Q: The target is bacterial biotin carboxylase: MIKKILIANRGEIAVRILRACHELRVSVAVVYSQPDRGALHVRYADEAYSLGSGPIKDTYLNMDKIIAKKCSAEAIHPGYGFLSENRDFAEICQRKGLVFIGPHWREPPVHGPKDSNPRFHG

The starting minibinder is: EVEKVRKQAAAAHKNVKKVQKRLNAIKEPKTSPRWINTKREKKSALQRFGYLIQKLAELREEDKERRAQ

A: All structures and effects of sequence changes here are inferred from computer predictions, not measured.

Q: What would you expect Gln20Trp/Glu61Leu in the binder to do to binding strength?

A: Probably weaken it greatly. Gln20 only grazes the target's Glu74, while Glu61 forms a salt bridge with the target's Arg16, which leucine cannot do. The mutant has no reliable predicted pose, so neither replacement can be singled out. The starting design remains the current lead.

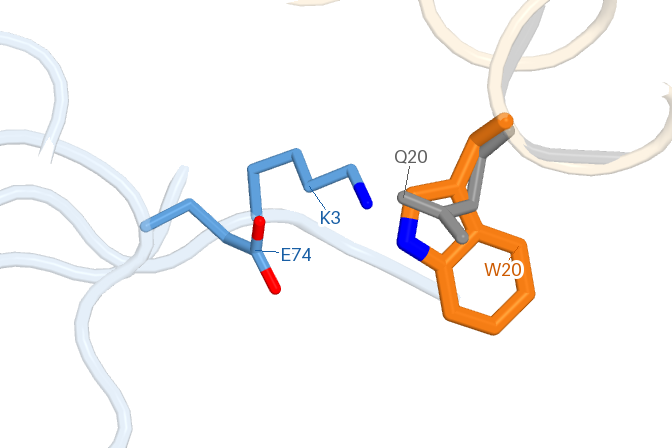
Gln20Trp, overlaid on the earlier pose near Lys3 and Glu74, with the old side chain gray, the new one orange and target residues blue. Dashes in these pictures mark polar contacts in a single prediction; the description keeps to bonds found in a majority of the models.

Q: Does Lys42Glu/Gln54Pro make the association less stable?

A: Yes, it is predicted to be less stable, with no dependable pose. Lys42 pairs with the target's Glu74, and Gln54 hydrogen-bonds to the target's His77 and Tyr80. Glutamate could repel Glu74, and proline could distort the binder's second helix. Neither is kept.

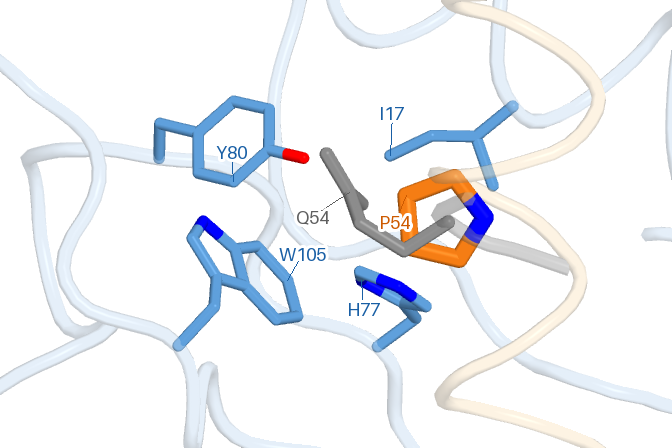
Gln54Pro, with the target's Ile17, His77, Tyr80 and Trp105.

Q: What does His13Leu/Glu58Asp do to the strength of the complex?

A: Strengthens it, in the prediction. On the binder's first helix, His13 touches the target's Val26; leucine also reaches Ile2, plausibly suiting this nonpolar patch better. The shorter Asp58 retains the hydrogen bond to the target's Tyr80. Their contributions cannot be separated, and both enter the current lead.

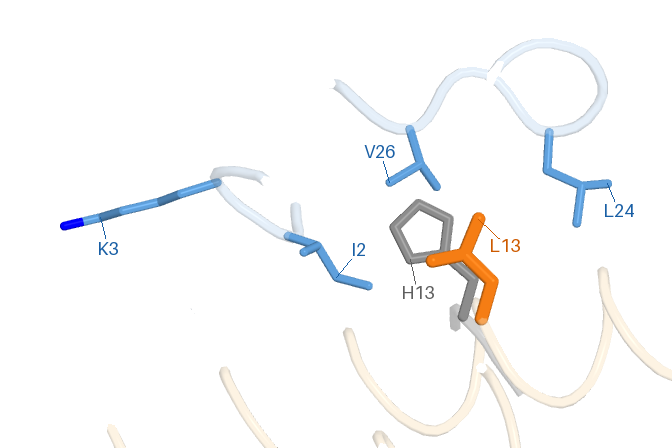
His13Leu, with the target's Ile2, Lys3, Leu24 and Val26.

Q: Tell me what Gln54Leu does to affinity for the target.

A: Leaves predicted affinity about unchanged. Leucine gives up the hydrogen bonds to the target's His77 and Tyr80, but still lies against both and adds Ile17 and Pro103. Nonpolar contact may offset the lost bonds. Gln54 stays.

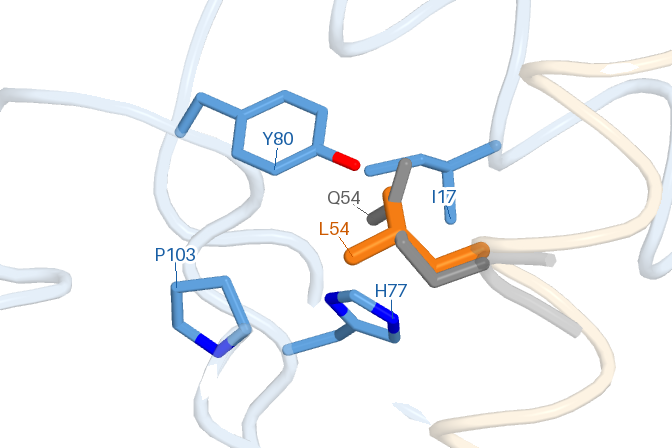
Gln54Leu, with the target's Ile17, His77, Tyr80 and Pro103.

Q: How would you expect Leu13Trp/Phe49Tyr to affect binding strength?

A: Probably weaken it sharply. Leu13 and Phe49 share the target's Ile2 and Val26, and Phe49 also meets Ile5 and Leu24. A bulky indole or an added hydroxyl may fit this patch poorly, though the mutant's pose is too uncertain to tell. Both are dropped.

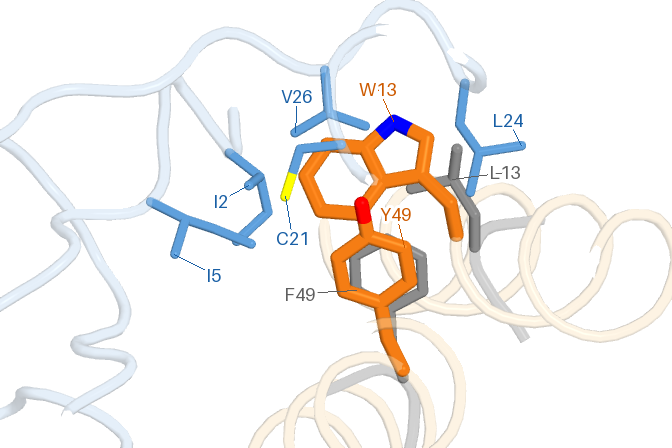
Leu13Trp/Phe49Tyr, with the target's Ile2, Ile5, Cys21, Leu24 and Val26.

Q: Does Gln54Asn/Arg60Trp destabilize the association?

A: Yes, it is predicted to be much less stable, and no trustworthy pose emerges. Tryptophan cannot replace Arg60's salt bridge to the target's Glu23, and asparagine may be too short for Gln54's hydrogen bonds. Either could matter, and neither is kept.

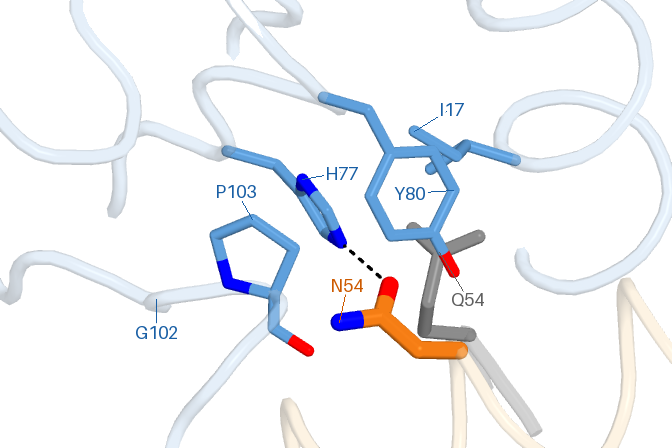
Gln54Asn, with the target's Ile17, His77, Tyr80, Gly102 and Pro103.

Q: What does Ala57Leu do to the strength of the complex?

A: Weakens it, as modelled. Ala57 rests against Arg16 on the target's helix, whereas leucine meets Ile17. Some contacts appear elsewhere, but the binder's Ile53, Gln54 and Leu56 lose packing against Cys21, His77 and Ala20, respectively. The extra bulk seems to disturb a close fit, so Ala57 stays.

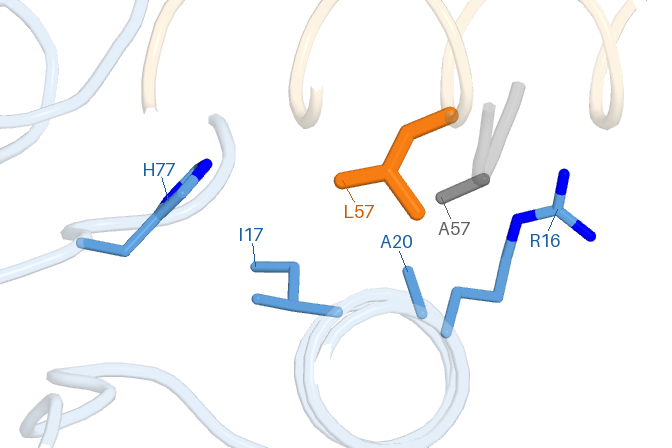
Ala57Leu, with the target's Arg16, Ile17, Ala20 and His77.

Q: Tell me what Gln47Ile does to affinity.

A: Leaves it essentially the same, by prediction. Gln47 touches Trp105 in a target loop, and isoleucine adds Val99. That extra nonpolar contact brings no evident benefit, and Gln47 stays.

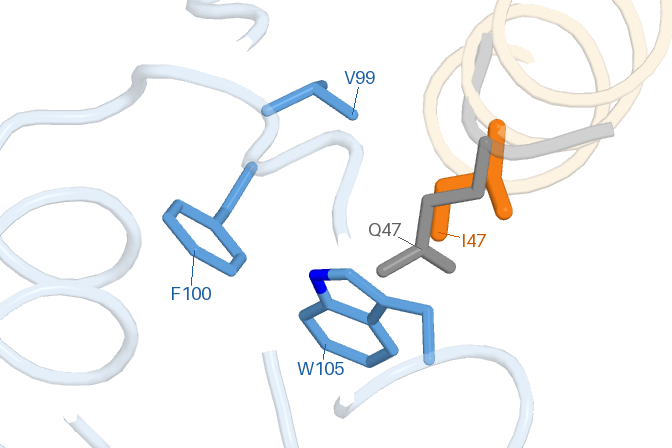
Gln47Ile, with the target's Val99, Phe100 and Trp105.

Q: What would you expect Glu61Gln to do to binding strength?

A: Probably strengthen it. Glu61 bridges to the target's Arg16 but sits near the negatively charged Glu12. Neutral glutamine lies against both, while the binder's Asp58 takes over the Arg16 salt bridge and nestles against Tyr80. Repulsion is apparently relieved without leaving Arg16 unpaired. Gln61 joins the current lead.

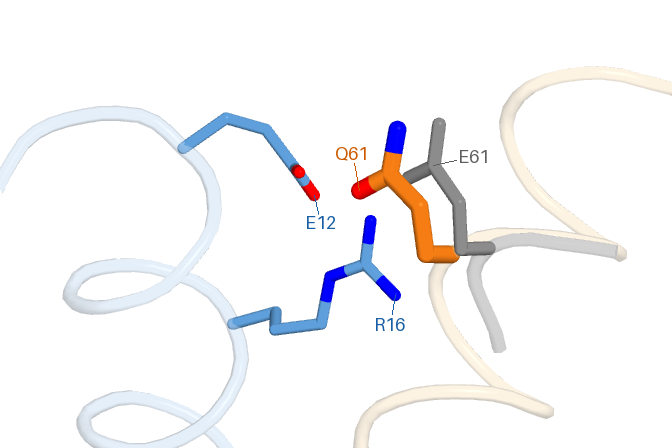
Glu61Gln, with the target's Glu12 and Arg16.

Q: Does Arg48Phe make the association less stable?

A: No, predicted stability is about the same. Neither side chain makes lasting contact with the target, which probably explains the indifference. Arg48 stays.

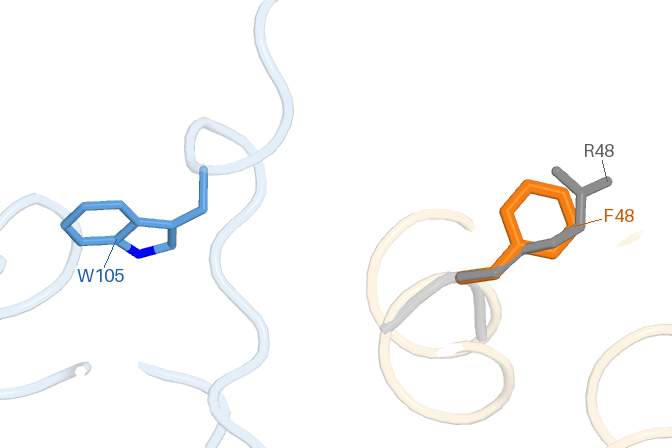
Arg48Phe, with the target's Trp105.

Q: What does Lys43Glu do to the strength of the complex?

A: Nothing notable is predicted. Glutamate loses lysine's hydrogen bond to the target's Gln94 but still touches Val99, suggesting that neither that bond nor the positive charge is essential. Lys43 stays.

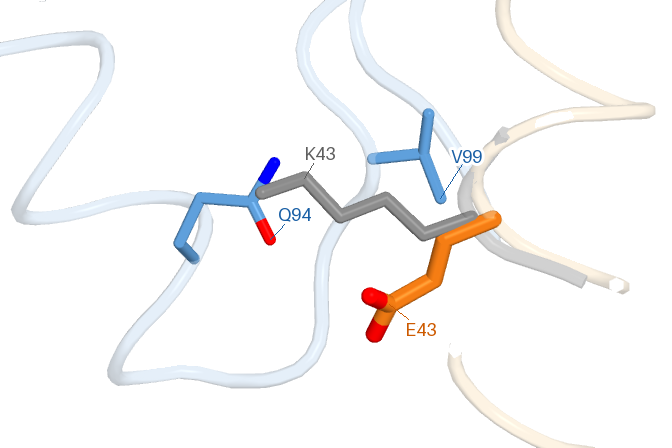
Lys43Glu, with the target's Gln94 and Val99.

Q: Tell me what Gly50Tyr does to affinity.

A: Raises predicted affinity. Glycine scarcely reaches the target's His77 and Ile101; tyrosine presses against both and against Ile5 on a target strand. The binder's Phe49 loses Ile5, while Leu46 gains contact with Glu74. The ring probably fills vacant space, and tyrosine also suits a helix better than glycine. Tyr50 joins the current lead.

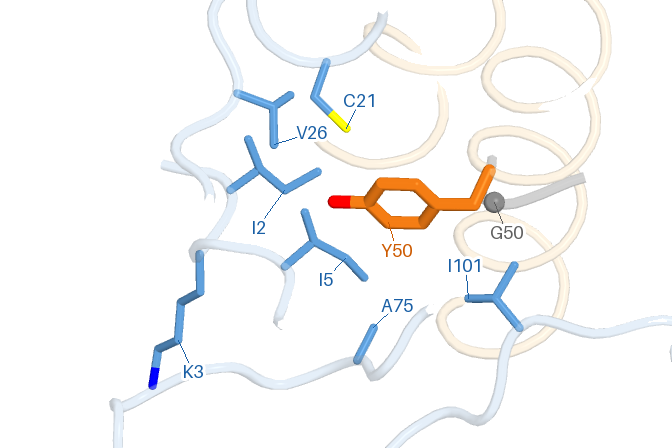
Gly50Tyr, with target residues including Ile5, Cys21, Val26 and Ile101.

Q: How would you expect Ile53Phe to affect binding strength?

A: Probably weaken it greatly. Ile53 fits against the target's Ala20, Cys21 and Leu24. Phenylalanine adds Ile17 and His77, but the binder shifts, picking up the target's Met1 and losing its hold on Glu74 and Val99 through Lys42, Lys43 and Leu46. The ring seems too large for the original arrangement. Ile53 stays.

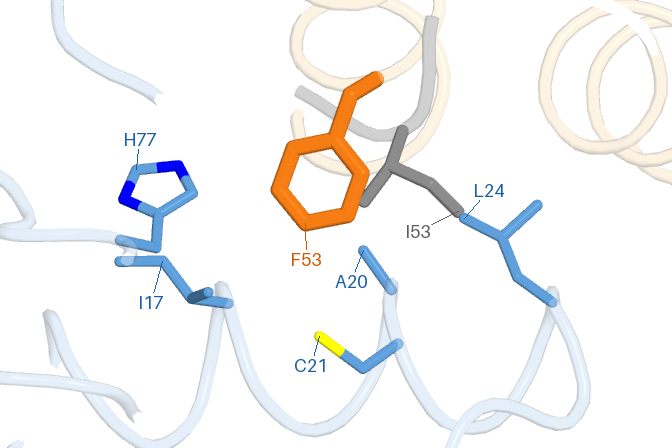
Ile53Phe, with the target's Ile17, Ala20, Cys21, Leu24 and His77.

Q: Does Leu13Glu destabilize the association?

A: Yes, it is predicted to be far less stable. Glutamate keeps the target's Ile2 but loses Val26, and the binder's Tyr50 trades His77 for Val26. A charge is probably costly on this nonpolar patch. Leu13 stays.

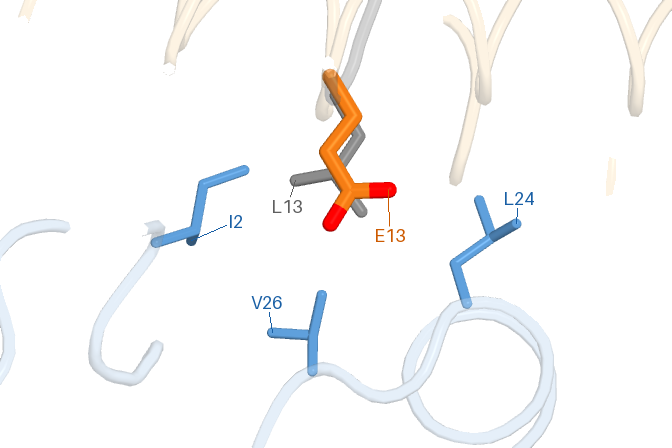
Leu13Glu, with the target's Ile2, Leu24 and Val26.

Q: What does Arg48Tyr do to the strength of the complex?

A: Nothing notable, in the prediction. Like arginine and phenylalanine here, tyrosine finds no consistent partner on the target. Arg48 stays.

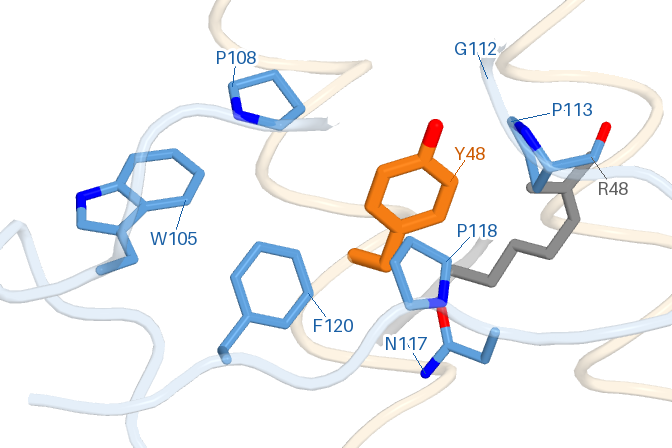
Arg48Tyr, with target residues including Trp105, Pro108 and Phe120.

Q: Tell me what Leu56Phe does to affinity.

A: Lowers predicted affinity. Phenylalanine keeps leucine's contact with the target's Ala20 and adds Glu23, while the binder's Lys64 is no longer near the like-charged Arg19. These changes do not explain the decline. Leu56 stays.

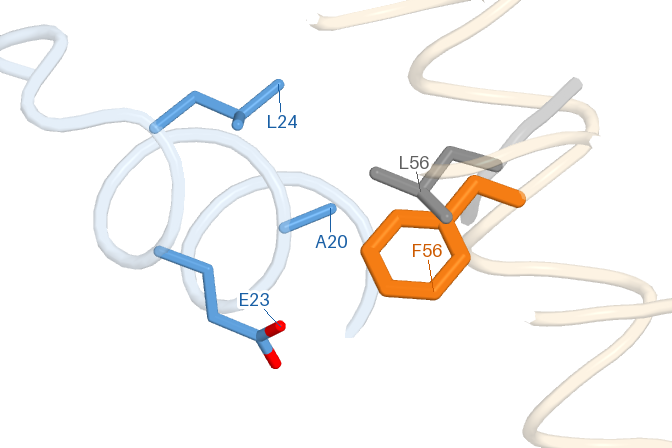
Leu56Phe, with the target's Ala20, Glu23 and Leu24.

Q: What would you expect Tyr50Trp/Asp58Glu to do to binding strength?

A: Probably weaken it severely. Tryptophan keeps the target's Ile5 and Ile101 and reaches Cys21, Val26 and Ala75, but loses His77. Glu58 still hydrogen-bonds to Tyr80 but lacks the Arg16 salt bridge, and the binder's Gln61 loses Glu12. Crowding, the lost bridge or both could be responsible. Neither replacement is kept.

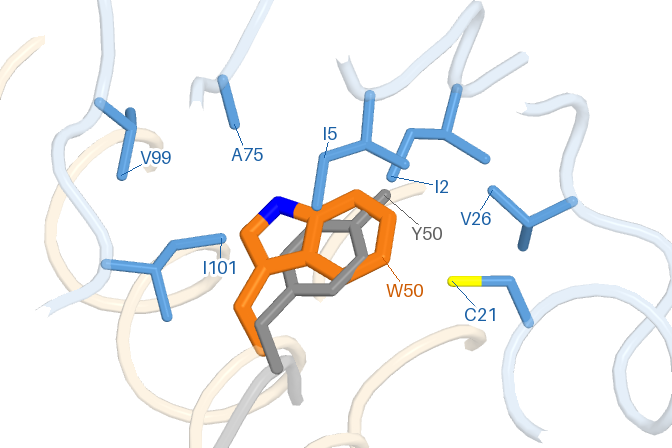
Tyr50Trp, with target residues including Ile5, Cys21, Val26, Ala75 and Ile101.

Q: Does Phe49Ile/Lys64Arg make the association less stable?

A: Yes, it is predicted to be much less stable. Phe49 covers the target's Ile2, Leu24 and Val26, whereas isoleucine touches only Ile101. Arg64 remains near the target's positive Arg19, now touching it. The binder shifts and loses Lys42's salt bridge to Glu74. Losing the ring is a plausible cause, but is not isolated. Both are dropped.

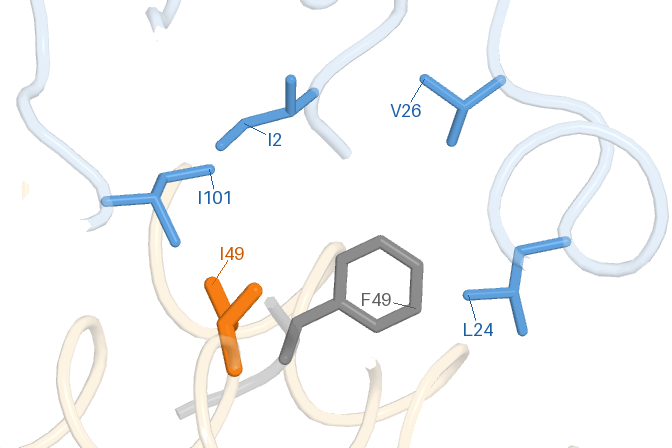
Phe49Ile, with the target's Ile2, Leu24, Val26 and Ile101.

Q: Which design is best overall?

A: The one carrying His13Leu/Gly50Tyr/Glu58Asp/Glu61Gln, with a confidently modelled interface and far stronger predicted binding than the start: EVEKVRKQAAAALKNVKKVQKRLNAIKEPKTSPRWINTKREKKSALQRFYYLIQKLADLRQEDKERRAQ

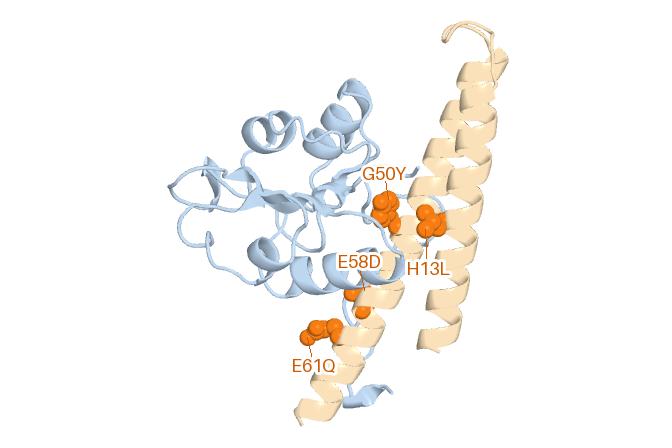
The final complex, with the target pale blue, the binder pale orange and side chains that differ from the start as orange spheres.

Q: What does this target want from a binder?

A: The predictions favor a closely fitted nonpolar core. The binder's Leu13 and Phe49 cover the target's Ile2 and Val26, Tyr50 fills the space by Ile5, His77 and Ile101, and Ile53, Leu56 and a small Ala57 lie along the target's helix.

Around that core, they favor a short acidic side chain at binder position 58 for Arg16 and Tyr80, and neutral glutamine at 61 beside Glu12. Lys42 and Arg60 pair with the target's Glu74 and Glu23, though neither was changed alone. Binder positions 43, 47, 48 and 54 tolerate the single replacements tried.

They disfavor a negative charge at binder position 13 or 61 and extra bulk at 53, 56 or 57, where a larger side chain can touch more of the target and still lower predicted affinity.